# Working through a minibinder for an Enterococcus DUF3958 protein

The surface covered by this binder was a long, helical stretch of a DUF3958 family protein from Enterococcus, with aromatic and aliphatic side chains running between charged and polar ones. The 85-residue minibinder lay against it using its second and third helices and the loop joining them.

Target sequence: MTDTNEKIRSEELKLEHELDQVEDDKKQIAHISKEYEEFFHHTSSLFVGLEEQFSQNDFNWYINDHSEDLRNRKQHIFGDIEEESQQLHKRKLSIEDEQNELFYKKKKLFMNKESEMNGC

Starting binder: MREERMAERVERDFERFLRAARSFERDGSGSLREVFLYLIEFERSFLDYLEGGSPRPARRARRAAMRFVLRAMALFRRLARRAAR

A model of the two together, with the target as the first chain:
């Protein structure tokens, strides 16, 4: 096996591992997003109940203040998740481009090897 | 190191909330409003934990803290309902 063929095969295996990791990370991001959705849904439901119970009380000010803070933090958390999801998508596309380049490099080496066998 | 310090802060604030909630339930020490302020402080330290990590907190620790927050809120809701009677 030539040194070039070994390098190509090593790179193919590396790209396959990297793509597998990206797919695993995408599954984890989707799971995290669902966990946060459920968490914020439950907390929002509880605060609706508290707002109703304390609507005629100075306590309502504390509930409203915290609800606003919760909304802002939720927005930040899901913004970070979306950004991470976008980075994973870009990473996937980059890996696929590298796999295509490696495919054509492998095809070119095969054609050159075939020419060398025939041309003498 | 940072994740460990933030996880300790979350745990400390949970224990402070539990102590206040149990004292209120047992003998009426403090007020429901004061217990709620401890709950808010606990939830805020949890949100800081989720937002402050680079890297993001480990999955198991994150899930455990979520369960603690949801259980704390359920306890407070129960106390609030009983106090309304």
């Amino acid at each position: 096996m030539t040194d070039t063929n070994e390098k190509i095969r090593s790179e193919e295996l590396k790209l396959e591992h990297e793509l597998d990791q990206v797919e695993d990370d995408k599954k984890q991001i989707a799971h995290i997003s669902k966990e946060y959705e459920e968490f914020f849904h439950h907390t929002s439901s509880l605060f609706v109940g508290l707002e109703e119970q304390f609507s005629q009380n100075d306590f309502n000010w504390y509930i409203n203040d915290h609800s606003e803070d919760l909304r802002n933090r939720k927005q930040h958390i899901f913004g970070d998740i979306e950004e991470e999801s976008q980075q994973l998508h870009k990473r996937k596309l980059s890996i696929e481009d590298e796999q295509n380049e490696l495919f054509y490099k492998k095809k070119k080496l095969f054609m050159n090897k075939e020419s060398e066998m025939n041309g003498c | 190191m940072r994740e460990e310090r933030m996880a300790e802060r979350v745990e400390r604030d949970f224990e402070r909330f539990l102590r206040a909630a149990r004292s209120f339930e047992r003998d009426g020490s403090g007020s429901l409003r004061e217990v709620f302020l401890y709950l808010i402080e606990f939830e805020r330290s949890f949100l800081d934990y989720l937002e402050g990590g680079s890297p993001r907190p480990a999955r198991r620790a994150r899930r455990a803290a979520m369960r603690f927050v949801l259980r704390a809120m359920a306890l407070f809701r129960r106390l609030a309902r009983r106090a309304a009677r």

All structures and binding effects described here came from computer prediction, not from experiments. Each variant was compared with the parent sequence, meaning the best design up to that point.

## 1. I40->P

I40->P was predicted to diminish binding severely. The binder's I40, in helix 2, had rested against target H66, and with proline there the complex could not be modelled reliably. Proline lacks the backbone NH that a helix needs for hydrogen bonding, so it probably distorted a main binding helix.

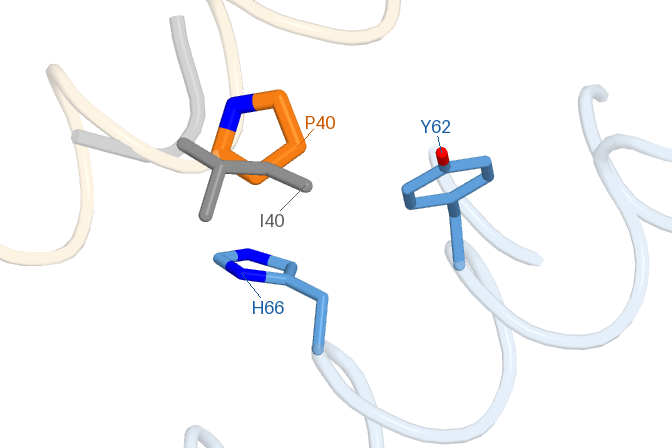
I40->P beside target Y62 and H66, with the old side chain in gray, the new one in orange and target residues in blue. In every panel, a dashed line is a polar contact in that particular model; the discussion ignores those that don't recur across predictions.

## 2. E51->V/F76->D/R77->A

The modelled interface deteriorated with E51->V/F76->D/R77->A. At the end of helix 2, valine kept E51's contacts with target H76 and I77 but lost the salt bridge to R73. In helix 3, F76 had lain against target L50 and F59, whereas aspartate reached only L46, and alanine gave up R77's contact with L46. The binder also shifted position. Placing a carboxylate on a greasy patch was plausibly costly, though no replacement was tested alone.

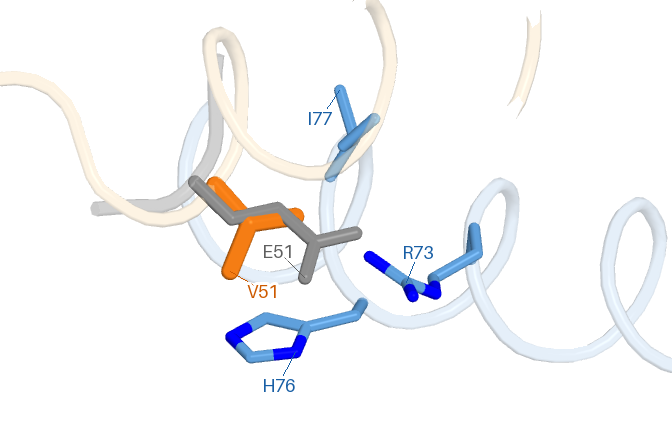
E51->V with target R73, H76 and I77.

## 3. R44->E

R44->E was predicted to be neutral. This helix 2 arginine had formed salt bridges with target D65 and D69, and glutamate instead put a negative charge near D69. Exposed ion pairs often contribute little because water competes for them, and new contacts from the binder's loop to target D25 and E84 may have compensated. The starting design remained the parent sequence.

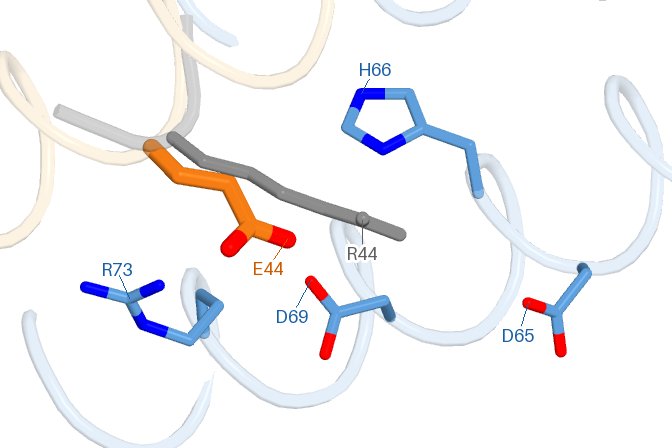
R44->E near target D65, H66, D69 and R73.

## 4. R63->A/M66->W/M73->E

Taken together, R63->A/M66->W/M73->E were predicted to be harmless. All sat in helix 3. Alanine dropped R63's salt bridge to target E35. Tryptophan stayed on target F39, exchanging M66's contacts with E35 and Y36 for E38. Glutamate lost M73's contact with target F47 but still lay along T43 and L46, hydrogen bonding to T43. Gains and losses may have cancelled, and the set was not kept.

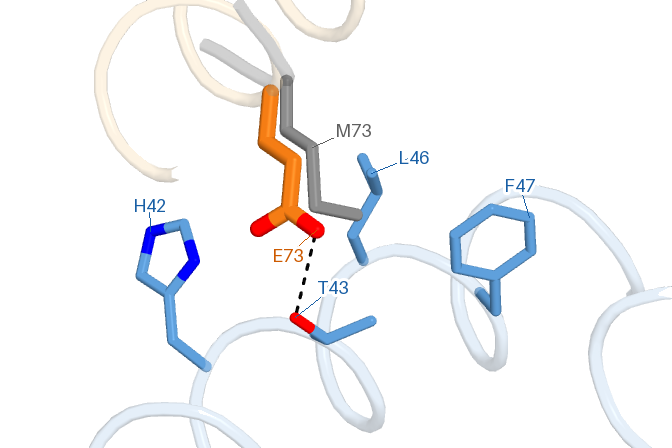
M73->E among target H42, T43, L46 and F47.

## 5. R44->V

R44->V was predicted to leave binding essentially unchanged. Valine could not make the salt bridges to target D65 and D69 and only grazed R73. With both charge reversal and charge removal tolerated, these ion pairs looked dispensable.

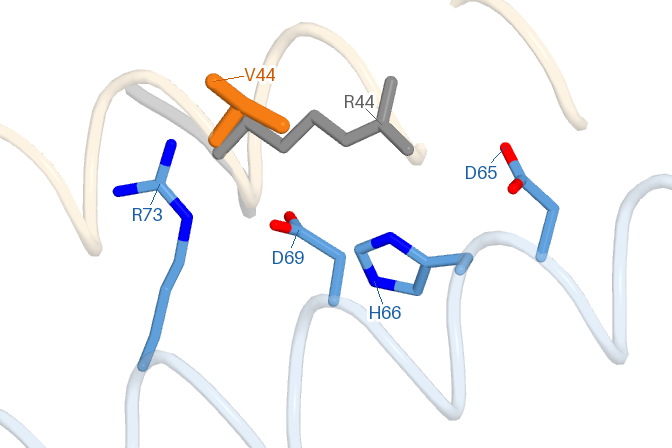
R44->V alongside target D65, H66, D69 and R73.

## 6. R33->Y/L47->G/A80->F

R33->Y/L47->G/A80->F was predicted to be highly deleterious, and no dependable binding arrangement emerged. In the parent sequence, helix 2 had placed R33 against target F59 and Y62, and L47 against F40 and R73. The backbone of A80, in helix 3, had hydrogen bonded to target Q53. Glycine removes packing and destabilizes helices, while new aromatic rings can crowd an interface, so any of the replacements could have contributed.

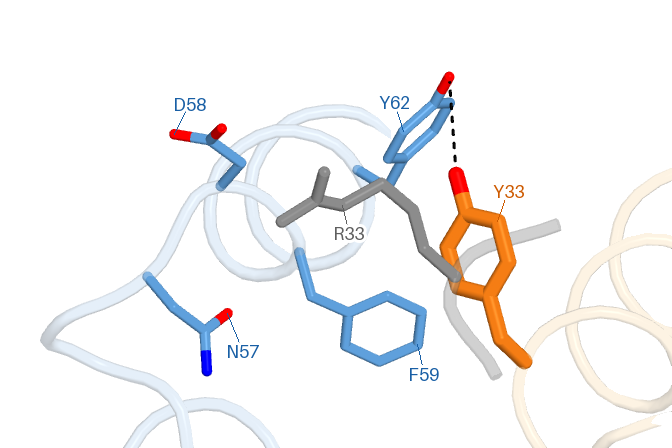
R33->Y near target N57, D58, F59 and Y62.

## 7. I40->N

I40->N was predicted to be harmful. Asparagine still touched target H66 and even added a hydrogen bond to it. That apparently did not make up for losing isoleucine's nonpolar surface, perhaps because an amide must shed water to enter an interface. Like proline, though less drastically, asparagine is also a poorer helix former.

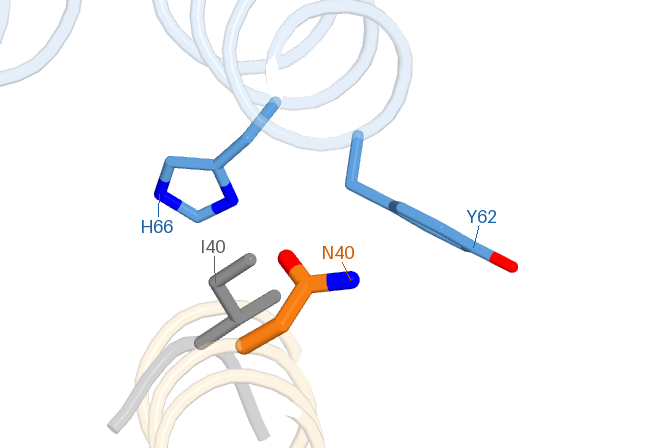
I40->N next to target Y62 and H66.

## 8. R44->W/L47->N/R77->I

With R44->W/L47->N/R77->I, the modelled interface deteriorated sharply, leaving no trustworthy structure to inspect. The replacements removed R44's salt bridges, L47's hydrophobic contact with target F40 and the arginine lying on target L46. Since position 44 had accepted other residues, the polar replacement at 47 was a reasonable suspect, but tryptophan's bulk or the change at 77 could also have mattered.

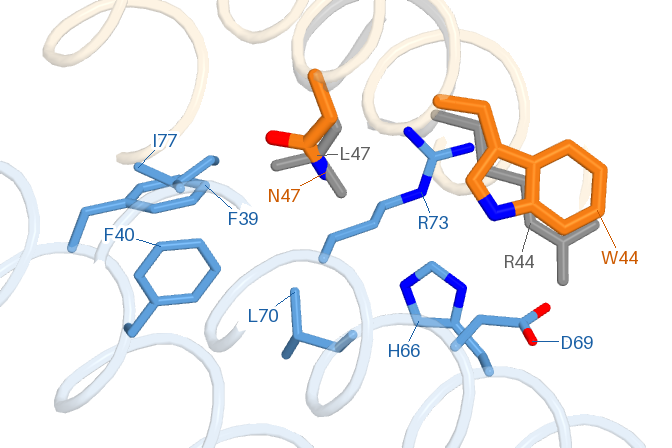
L47->N and R44->W with target F39, F40, H66, D69, L70, R73 and I77.

## 9. F46->R

On its own, F46->R was predicted to diminish binding drastically. The binder's F46, in helix 2, had packed against target F39, and the arginine variant found no convincing placement. Target F39 was also surrounded by binder M66, V69 and L70, so the replacement probably pushed a charge into a hydrophobic cluster shared by both binding helices.

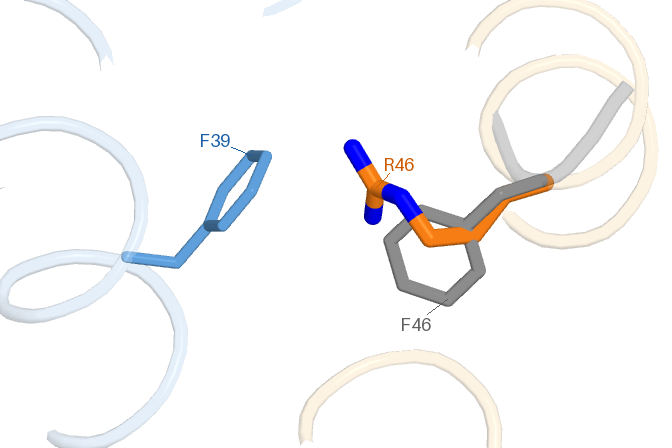
F46->R facing target F39.

## 10. L47->M

L47->M was predicted to be harmless, without offering a gain. Methionine preserved leucine's contacts with target F40 and R73 and also reached L70, while binder F36 lost touch with target F47. A flexible nonpolar chain of similar size seemed to do the same job, and leucine stayed.

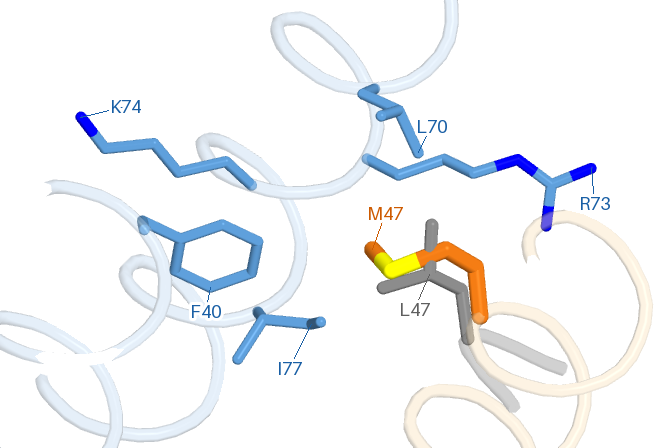
L47->M among target F40, L70, R73, K74 and I77.

## 11. R56->L

R56->L was predicted to boost binding. In the loop between helices 2 and 3, arginine had made a salt bridge to target E84. Leucine instead nestled against target D25, Q28, I29 and E84. Nearby, binder P55 gained contacts with target I29 and I32, and S54 hydrogen bonded to E84. Seating the loop more closely apparently outweighed the contacts lost by binder R62 and M73. This variant became the parent sequence.

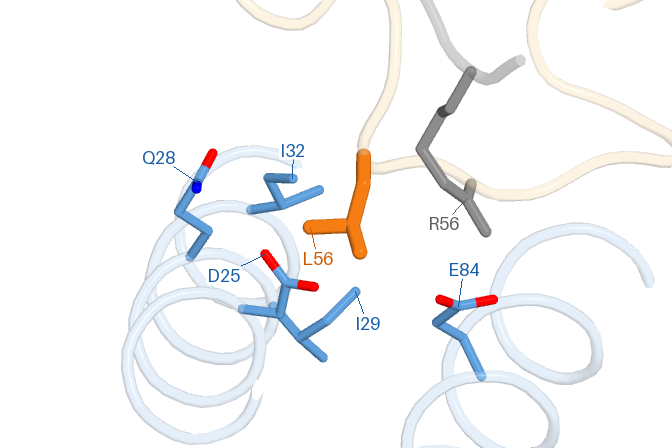
R56->L with target D25, Q28, I29, I32 and E84, showing the old binder overlaid on the new pose.

## 12. L47->E/L56->H/R77->F

L47->E/L56->H/R77->F was predicted to be very harmful, and the model could not settle on a binding mode. Glutamate put a charge where leucine had met target F40, histidine replaced the loop leucine on target I29, and phenylalanine replaced the arginine on target L46. Losing both leucines could explain it. However, every variant that altered position 47 to a non-hydrophobic residue carried other replacements, so the blame remained shared.

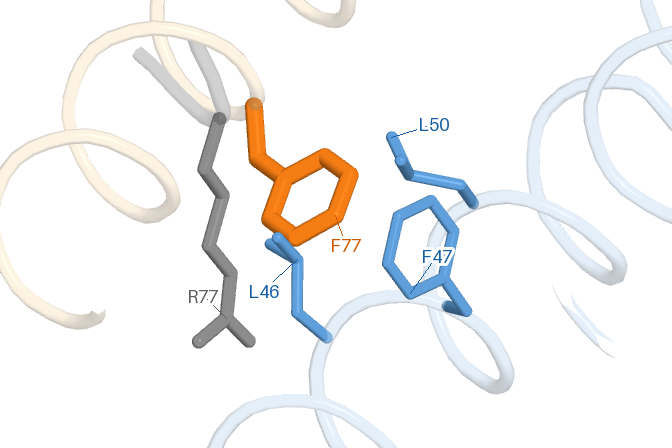
R77->F near target L46, F47 and L50, with the variant overlaid on the earlier design's pose.

## 13. E43->L

The modelled interface improved with E43->L. This helix 2 glutamate had hydrogen bonded to target H66. Leucine gave that up and packed against target F47, which binder I40 now contacted too. The position probably suited a nonpolar side chain because it bordered the target's aromatic patch, where a carboxylate is expensive to bury. The replacement joined L56 in the parent sequence.

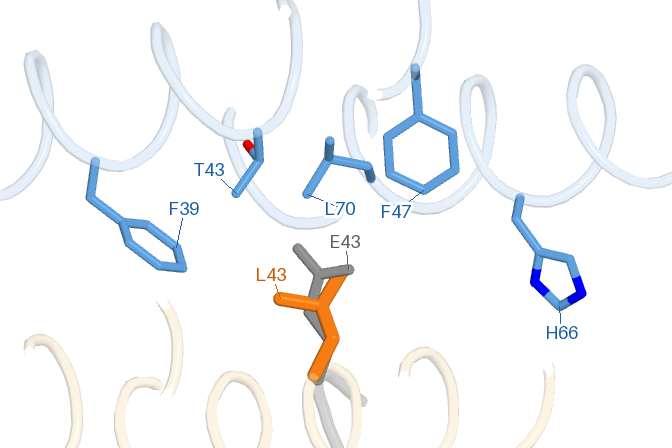
E43->L surrounded by target F39, T43, F47, H66 and L70.

## 14. L37->R/M66->R/V69->T

L37->R/M66->R/V69->T was predicted to be strongly deleterious. In helix 2, R37 kept leucine's contact with target Y62. In helix 3, R66 abandoned methionine's packing on target Y36 and F39 for a salt bridge to E35, and T69 put a more polar group on F39. Binder F36 also slipped off target F59, Y62 and I63 toward F54. Added polarity around F39 was a plausible cause, though it was not isolated.

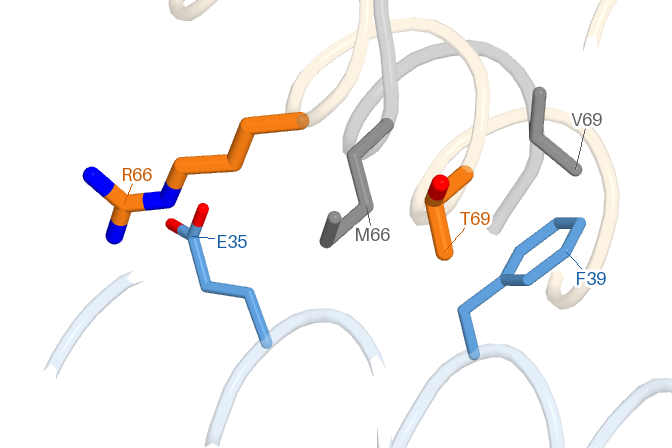
M66->R and V69->T by target E35 and F39, with the old binder superimposed on the new pose.

## 15. R59->M

Binding was predicted to stay about the same with R59->M. Near the start of helix 3, arginine had hydrogen bonded to target H31 and leaned on H31 and I32. Methionine kept I32 and picked up Q28. This looked like an even trade of polar for nonpolar contact, and it was not carried forward.

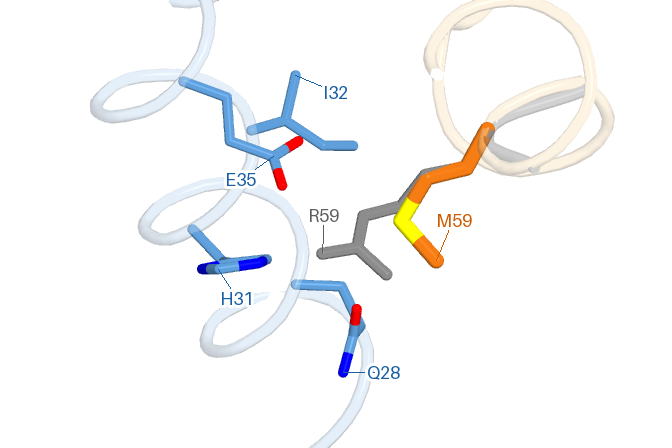
R59->M beside target Q28, H31, I32 and E35.

## 16. L32->F/L37->R/A83->L

L32->F/L37->R/A83->L was predicted to be beneficial. At the start of helix 2, L32 had only brushed target F54, whereas phenylalanine packed against both F54 and F59. R37 made less contact with target Y62 than leucine had, and L83, near the end of helix 3, lightly touched target Q53 and F54 where alanine had no consistent partner. The added aromatic packing was the likeliest explanation, but the replacements were only assessed together. All entered the parent sequence, including the L37->R seen in variant 14, which therefore was not ruinous in every context.

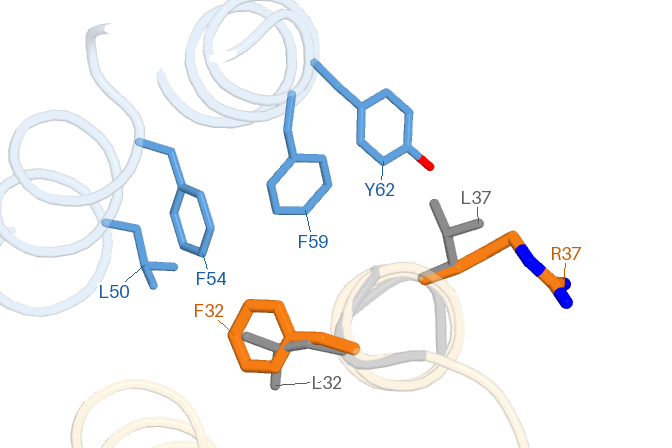
L32->F and L37->R with target L50, F54, F59 and Y62.

## 17. M73->R

M73->R was predicted to diminish binding greatly. From helix 3, methionine had spanned target F39, H42, T43 and L46, and arginine retained only H42. Charge alone was an incomplete explanation, since glutamate had been tolerated here in variant 4, albeit with other replacements and an earlier parent sequence. Glutamate had stayed against T43 and L46, whereas the longer arginine apparently could not fit there.

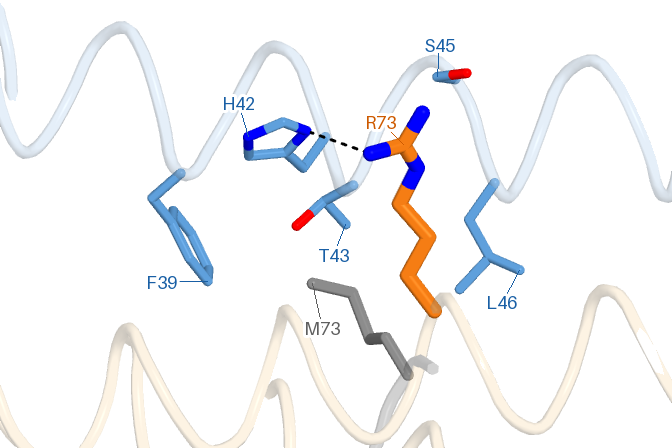
M73->R near target F39, H42, T43, S45 and L46.

## 18. R44->S

R44->S was predicted to be neutral. Serine gave up arginine's hydrogen bond to target H66 and salt bridge to D69, and barely reached R73. As with glutamate and valine, these polar contacts seemed to matter little. The parent sequence kept its arginine.

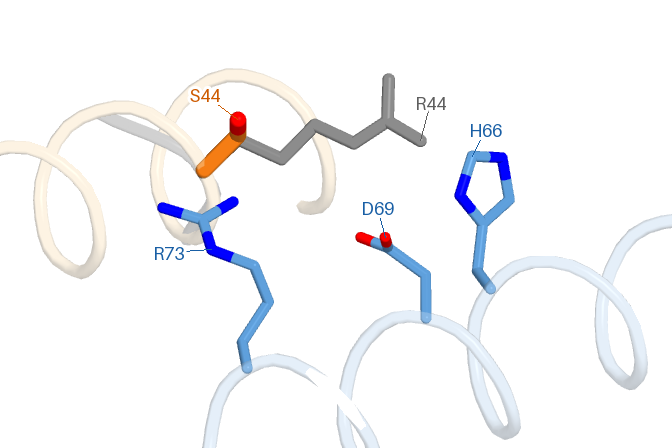
R44->S with target H66, D69 and R73.

## What the predictions favor for this target

The best design was variant 16, carrying L32->F/L37->R/E43->L/R56->L/A83->L. It was predicted to bind far better than the starting design, with a confidently modelled interface.

Final binder: MREERMAERVERDFERFLRAARSFERDGSGSFREVFRYLIEFLRSFLDYLEGGSPLPARRARRAAMRFVLRAMALFRRLARRLAR

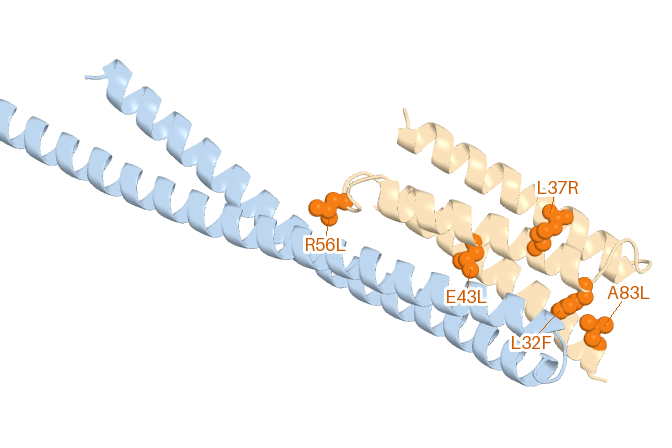
The whole final complex, with the target in pale blue, the binder in pale orange and side chains that differ from the start as orange spheres.

The predictions favored continuous nonpolar coverage of the target's hydrophobic stripe. The strongest single-replacement evidence supported an aromatic at binder position 46 on target F39, isoleucine at 40 and leucine at 43 against target F47, methionine at 73 along target T43 and L46, and leucine at 56 by target I29. Leucine or methionine both suited position 47 on target F40. Less directly, the models supported phenylalanines at 32, 36 and 76 over target L50, F54 and F59, and nonpolar residues at 66 and 69 around target F39.

Binder positions 44 and 59 were more permissive, and a salt bridge or hydrogen bond was no guarantee of better predicted binding. The changes to avoid were proline within helix 2, a polar residue at 40, arginine at 46 or 73 and, more tentatively, glycine or polar residues at 47 and charges at 66 or 76.